# Designing an antibody against a polyhydroxyalkanoic acid system family protein

The target is a polyhydroxyalkanoic acid system family protein from a Planctomycetales bacterium, and the chemical problem is a mostly nonpolar site with few polar handles. A glycine-rich loop offers exposed backbone, and beside it lie helices lined with small and medium greasy side chains. An antibody has to cover both. Every structure and every outcome here comes from computation, not from the bench, and may be mistaken.

Target sequence: MQPISIDIHHSLGKEEARRRIDAGFDKIRQQLVGGLGIMFKLDHKWNADRLELQGSGLGQRLQGYIDVFADRVTIQLELPALLAAAADAIADKVKRQSQVLLEDRNK

Starting design, heavy and light variable domains: VH: EVQLVESGGGLMRPGGSLKLSCAASGFKFKTFIMSWVRQTPEKRLEWVAYIFLTNSFSYYADTEKGRFTISRDNAKNTLYLQLSSLKIEDTAMYYCVRYDFLDKRFDYWGQGTSVTVSS VL: DIKMTQSPSSMYASLGERVTFTCKASQDVKNFLSWFQQRPGKSPKTLIYRANNLFDGVPSRFSGSGSGQDYSLTISSLEYEDMGVYFCLQDYKAPVTFGGGTKLELK

Residues are numbered sequentially along each chain, not by an antibody scheme. The target's loop runs from Val33 to Ile38, with Leu36 at its centre. The helical side presents Leu82, Leu83, Ala89 and Ile90, plus one positive charge, Lys93. In the starting model, heavy-chain loops cover the helices and much of Leu36, while the light chain sits over the glycine loop.

## Trial 1: heavy Tyr50Arg

With heavy Tyr50Arg, predicted binding is much weaker, and the starting design remains the best design so far. Tyr50, in CDR-H2, packs against the target's Leu36, and its side chain hydrogen-bonds to that residue's backbone. The model gives no reliable placement for Arg50. A likely reason is that arginine swaps an aromatic ring for a charge beside a greasy leucine.

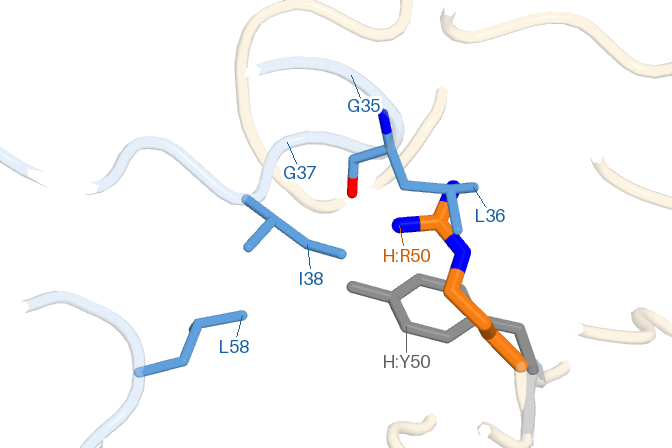
Heavy Tyr50Arg laid onto the earlier design's pose, with the old side chain in gray, the new one in orange and target residues including Leu36 and Leu58 in blue. These views use one predicted model apiece and draw its polar contacts as dashes; some don't hold up in repeat predictions, and the text doesn't count them.

## Trial 2: heavy Tyr50Trp + Phe57Gln

Heavy Tyr50Trp + Phe57Gln is expected to be a weaker binder, so it is not carried forward. Tyr50 has the Leu36 contacts described above, and Phe57, also in CDR-H2, packs on the target's Gln60, Ala81 and Leu82. Neither new side chain has a dependable pose. Glutamine's polarity probably suits the nonpolar part of this surface poorly, but the pair does not show which mutation costs more.

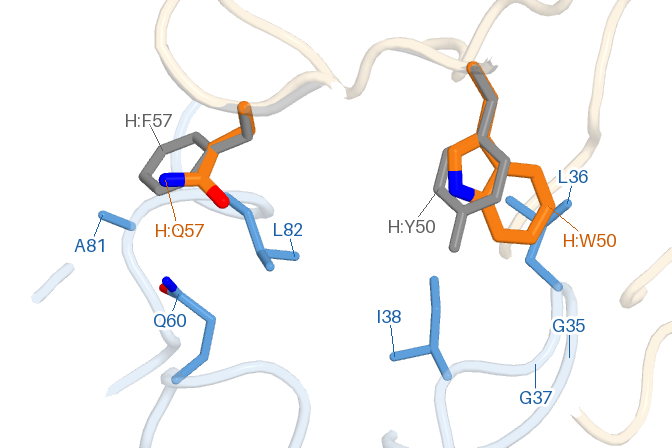
Heavy Tyr50Trp and Phe57Gln laid onto the earlier design's pose, near the target's Leu36, Gln60 and Leu82.

## Trial 3: heavy Asp103Glu

Heavy Asp103Glu is predicted to bind more tightly and becomes the best design so far. Asp103, in CDR-H3, forms a salt bridge with the target's Lys93, and Glu103 forms the same one. Keeping the negative charge opposite lysine makes sense, but the contacts do not explain why glutamate should do better than aspartate.

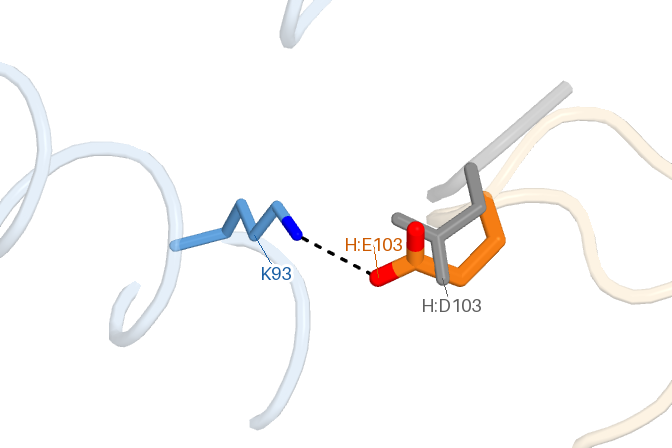
Heavy Asp103Glu beside the target's Lys93.

## Trial 4: light Tyr92Phe

Light Tyr92Phe is predicted to be harmless but no real gain, and the best design so far is kept. Tyr92, in CDR-L3, packs on the target's Met39; Phe92 only grazes Gly37 and Met39. Elsewhere, heavy Phe52 gains packing on Leu58, and heavy Phe101 on Ala86 and Ile90. The tyrosine's hydroxyl seems to matter little here.

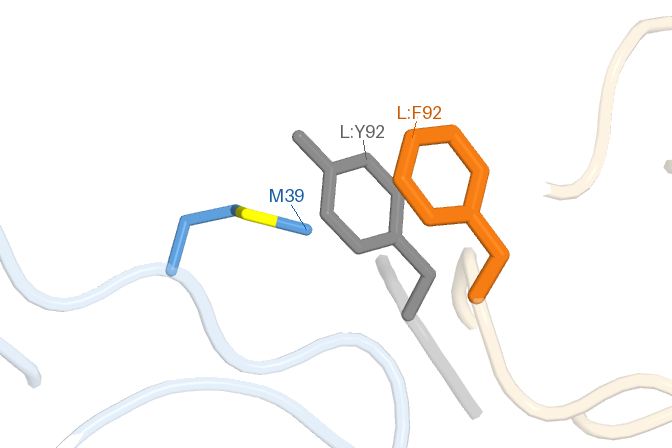
Light Tyr92Phe beside the target's Met39.

## Trial 5: heavy Leu102Gly

Predicted binding is much weaker with heavy Leu102Gly, which is set aside. Leu102, in CDR-H3, packs on the target's Ala89 and Ile90. Glycine has no side chain to replace that greasy contact, which probably accounts for the loss, although the variant's own pose is too uncertain to read.

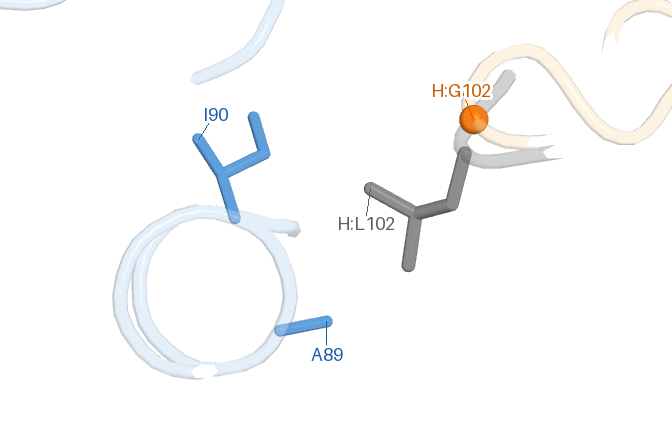
Heavy Leu102Gly laid onto the earlier design's pose, near the target's Ala89 and Ile90.

## Trial 6: light Val96Leu

Light Val96Leu is expected to be a much weaker binder, and the best design so far does not change. Val96, in CDR-L3, makes only slight contact with the target's Leu36. Leucine is just as nonpolar but larger, so a shortage of room is a plausible cause. With no trustworthy pose for Leu96, that remains a guess.

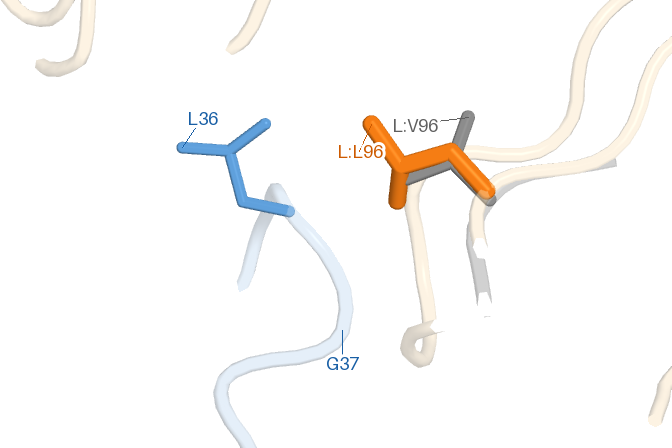
Light Val96Leu laid onto the earlier design's pose, near the target's Leu36 and Gly37.

## Trial 7: heavy Tyr99Asn + Leu102Trp

Heavy Tyr99Asn + Leu102Trp is predicted to be severely harmful and is dropped. Both residues are in CDR-H3: Tyr99 packs on the target's Leu36, Leu102 on Ala89 and Ile90. The variant's contacts cannot be read with confidence. Asparagine is small and polar where an aromatic ring covered a leucine, and tryptophan is much bulkier than leucine; either could hurt, and the trial does not separate them.

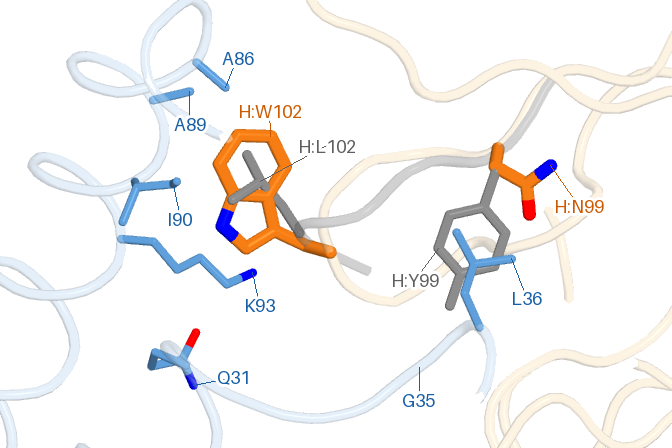
Heavy Tyr99Asn and Leu102Trp laid onto the earlier design's pose, near the target's Leu36, Ala89 and Ile90.

## Trial 8: heavy Phe52Lys + Leu102Phe

Heavy Phe52Lys + Leu102Phe is predicted to bind far more weakly, leaving the best design so far in place. Phe52, in CDR-H2, packs on the target's Ile38, Leu82 and Leu83, while Leu102 covers Ala89 and Ile90. The new positions are not resolved. A charged lysine among three greasy residues is a likely problem, but the share due to Leu102Phe is unknown.

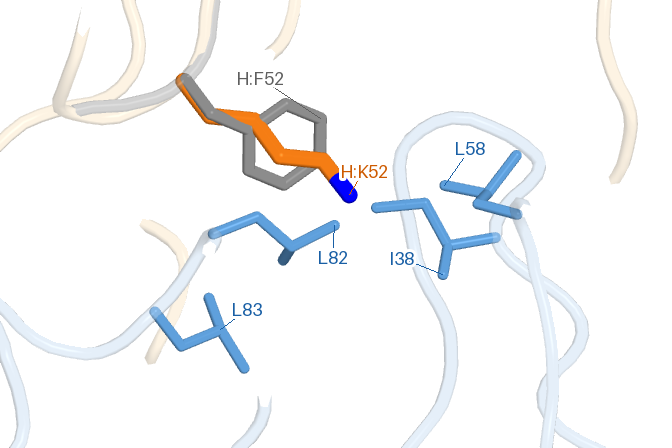
Heavy Phe52Lys laid onto the earlier design's pose, near the target's Ile38, Leu82 and Leu83.

## Trial 9: heavy Leu102Gly + light Asp91Glu

For heavy Leu102Gly + light Asp91Glu, predicted binding is much weaker, and neither mutation is kept. Light Asp91, in CDR-L3, bonds through its backbone to the target's Leu36 and Gly37, and through its side chain to the backbone of Leu36. The model leaves the fate of these bonds unclear. Leu102Gly alone already brings a large predicted loss, so this trial says little about Asp91Glu.

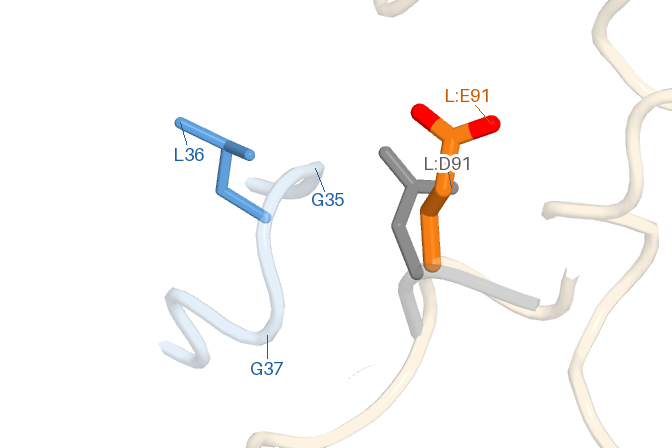
Light Asp91Glu laid onto the earlier design's pose, near the target's Gly35, Leu36 and Gly37.

## Trial 10: heavy Thr31Pro + Phe57Leu

Heavy Thr31Pro + Phe57Leu is expected to be a stronger binder and becomes the best design so far. Thr31, in CDR-H1, only brushes the target's Ala85 and Ala86, whereas Pro31 packs on Ala86. Phe57 packs on Gln60 and Leu82; Leu57 trades Gln60 for Leu58. Both changes plausibly help by adding greasy contact, though their shares cannot be split. Heavy Phe101 also gains Ala86, while light Asp91 loses several contacts with Leu36 and Gly37.

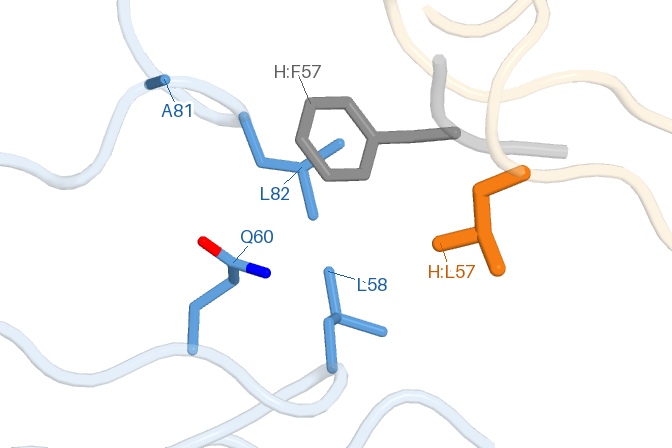
Heavy Phe57Leu beside the target's Leu58, Gln60 and Leu82.

## Trial 11: light Tyr92Phe

Light Tyr92Phe, now tried on the improved design, is again predicted to be harmless, with no real change, and is not adopted. Residue 92 keeps its backbone-to-backbone hydrogen bond with the target's Gly37. That bond does not depend on the side chain, which fits the flat result.

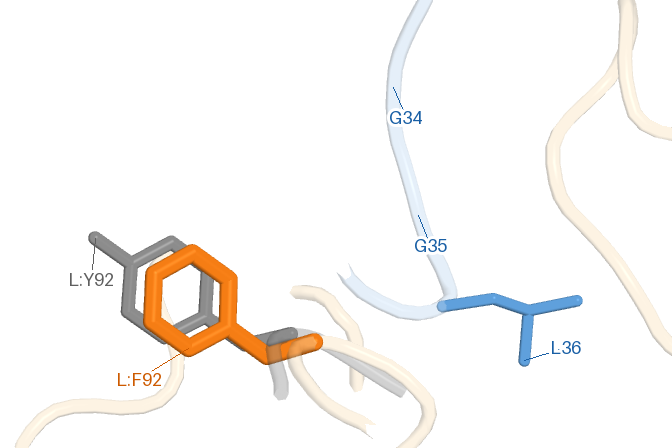
Light Tyr92Phe beside the target's Gly34, Gly35 and Leu36.

## Trial 12: heavy Leu102Lys + light Lys93Arg

Heavy Leu102Lys + light Lys93Arg is predicted to be very harmful and goes no further. Heavy Leu102 packs on the target's Ala89, Ile90 and Lys93, and its backbone hydrogen-bonds to that lysine. Light Lys93 barely meets the target's Leu36 and Gly37. The variant has no clear pose, but a second positive charge near the target's Lys93 would be expected to repel it. The light-chain mutation's part is not isolated.

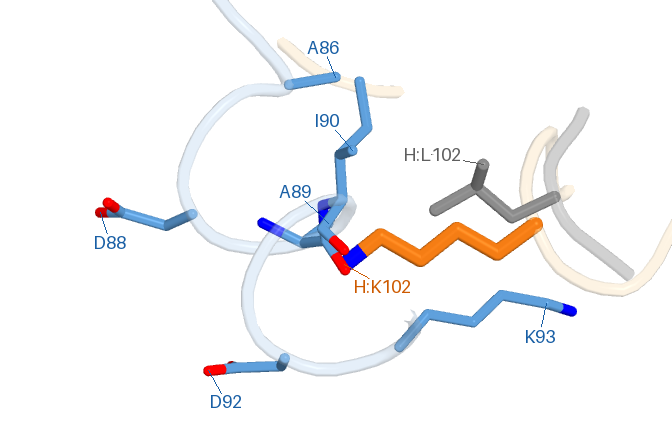
Heavy Leu102Lys laid onto the earlier design's pose, near the target's Ala89, Ile90 and Lys93.

## Trial 13: heavy Lys104Leu + light Ala94Val

With heavy Lys104Leu + light Ala94Val, predicted binding is stronger, and the pair enters the best design so far. Lys104, in CDR-H3, hardly meets the target's Gln31 and Gly34, while Leu104 packs on Gly34. Light Ala94, in CDR-L3, skims Leu36 and Gly37, while Val94 packs on Leu36. More nonpolar surface against this loop is the likely benefit, with the credit shared.

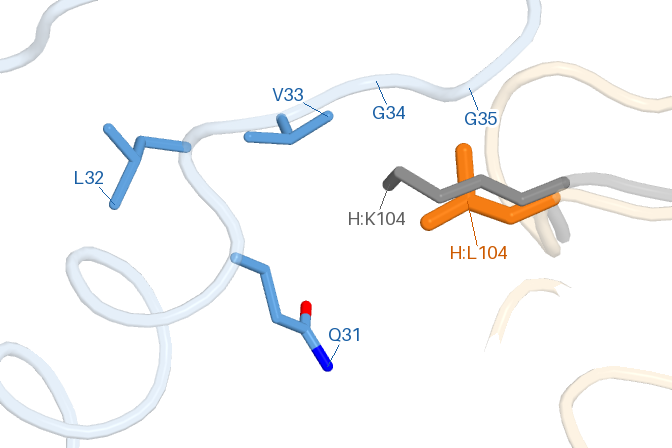
Heavy Lys104Leu beside the target's Gln31, Val33 and Gly34.

## Trial 14: heavy Leu102Gln

Heavy Leu102Gln is predicted to bind much more weakly, so Leu102 stays. Here the contacts are visible: Gln102 still packs on the target's Ala89 and Lys93, and its backbone bonds to Lys93, but packing on Ile90 is gone. Pro31 also loses Ala86, and Leu53 and Phe101 lose Leu83. Glutamine is similar in size to leucine, so polarity is the likelier fault.

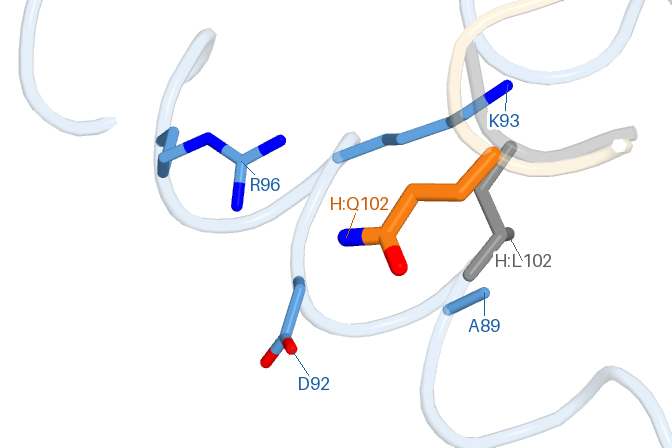
Heavy Leu102Gln, with the old binder laid onto the new pose, near the target's Ala89, Lys93 and Arg96.

## Trial 15: heavy Pro31Phe + Leu102Trp

Heavy Pro31Phe + Leu102Trp is expected to be a far weaker binder and is rejected. Phe31 reaches more of the target than Pro31 did, packing on Ala85, Ala86 and Ala89. Trp102 keeps Ile90 and Lys93 but loses Ala89. Meanwhile Leu53 gives up Leu83 and Ala85, and Phe101 gives up Leu83. The added bulk may be displacing these neighbours, but which mutation does so is not shown.

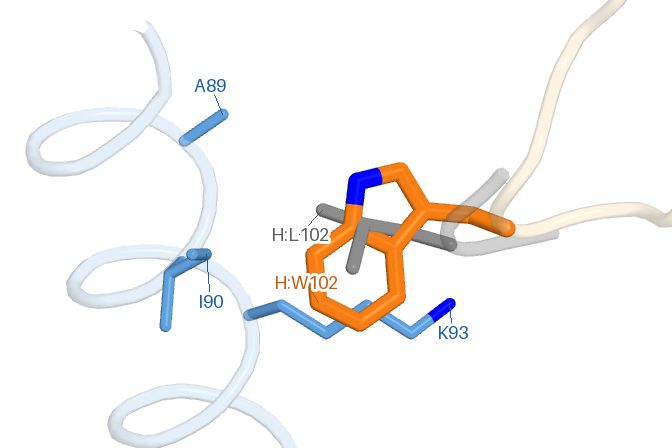
Heavy Leu102Trp beside the target's Ala89, Ile90 and Lys93.

## Trial 16: heavy Leu53Lys + Tyr59Val

Heavy Leu53Lys + Tyr59Val is predicted to be highly harmful, and the best design so far stands. Both sites are in CDR-H2. Leu53 packs on the target's Leu83 and Ala85; Tyr59 just reaches Leu58. The replacements have no settled pose. Putting a charge where leucine met nonpolar residues is the more obvious suspect, though the trial cannot prove it.

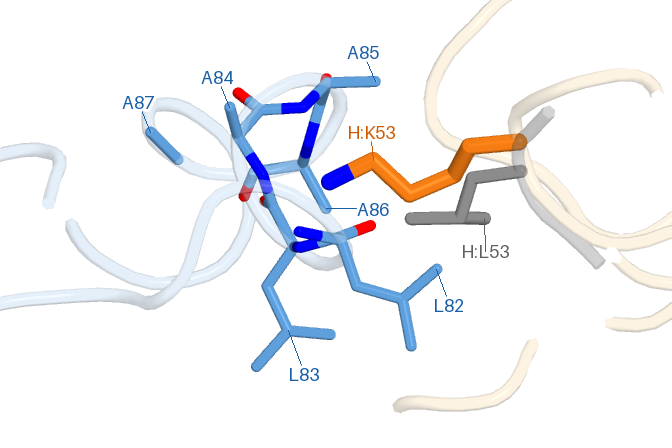
Heavy Leu53Lys laid onto the earlier design's pose, near the target's Leu83, Ala85 and Ala86.

## Trial 17: heavy Tyr99Val + light Tyr92Leu

Predicted binding is weaker for heavy Tyr99Val + light Tyr92Leu, and neither is taken up. Val99 scarcely touches the target's Leu36, where Tyr99 packed. Leu92 loses packing on Val33 but keeps its backbone bond with Gly37 and adds one with Leu36. Heavy Ile33 and light Val94 also let go of Leu36, and heavy Leu104 of Gly34. Smaller, non-aromatic side chains probably cover the loop less well, with the blame undivided.

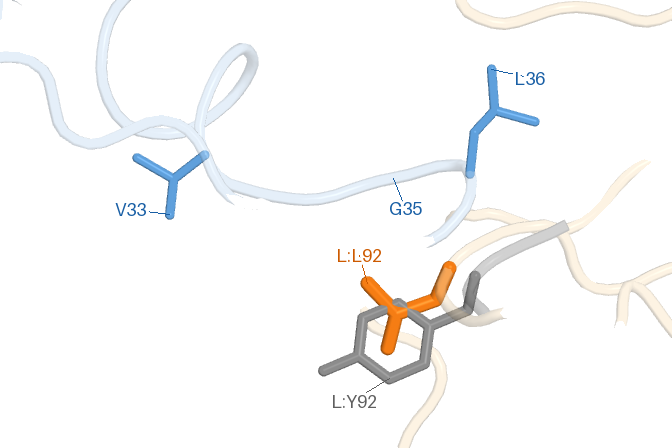
Light Tyr92Leu beside the target's Val33, Gly35 and Leu36.

## The overall best design

The overall best is the design from trial 13. It carries heavy Thr31Pro, Phe57Leu, Asp103Glu and Lys104Leu with light Ala94Val, and is predicted to bind much more tightly than the starting design. Confidence in its modelled interface is moderate.

Final design, heavy and light variable domains: VH: EVQLVESGGGLMRPGGSLKLSCAASGFKFKPFIMSWVRQTPEKRLEWVAYIFLTNSLSYYADTEKGRFTISRDNAKNTLYLQLSSLKIEDTAMYYCVRYDFLELRFDYWGQGTSVTVSS VL: DIKMTQSPSSMYASLGERVTFTCKASQDVKNFLSWFQQRPGKSPKTLIYRANNLFDGVPSRFSGSGSGQDYSLTISSLEYEDMGVYFCLQDYKVPVTFGGGTKLELK

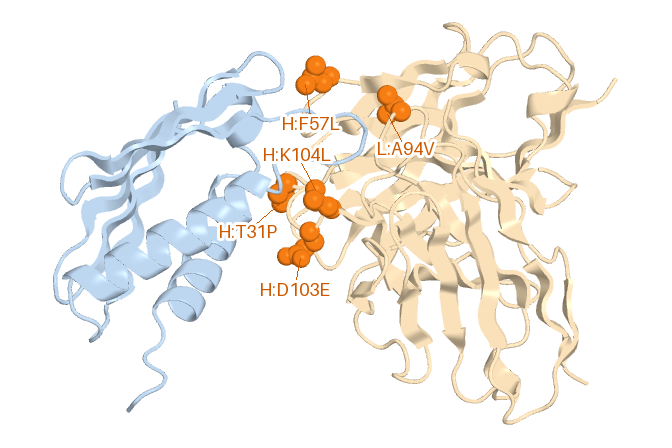
The whole final complex, with the target in pale blue, the binder in pale orange and the side chains that differ from the start as orange spheres.

## What this target wants from a binder

The predictions favor a greasy heavy-chain surface with one well-placed negative charge. Heavy Leu102 is the clearest anchor: against Ala89 and Ile90, glycine and glutamine are each predicted to fail alone, and phenylalanine, tryptophan and lysine appear only in failing pairs. A nonpolar side chain of leucine's size is the safest choice there.

Heavy 103 should stay acidic to pair with the target's Lys93, with glutamate preferred. Over Leu36, tyrosine is favored at heavy 50, where arginine alone is harmful. It also looks best at heavy 99, though asparagine and valine were tried there only in pairs. Heavy Phe52 and Leu53 suit the nonpolar patch around Leu82, Leu83 and Ala85, and lysine at either is a doubtful choice, again judged from pairs.

Around the edges, modest nonpolar side chains look useful: proline at heavy 31, leucine at heavy 57 and 104, and valine at light 94, all supported only as pairs. On the light chain, position 92 tolerates tyrosine or phenylalanine, and position 96 favors valine over the larger leucine. Asp91 offers hydrogen bonds to the loop, but its value remains untested on its own. Above all, the predictions advise against placing polar or positively charged groups on the greasy patches, and against assuming that a bigger side chain, or more contact at one position, means tighter binding.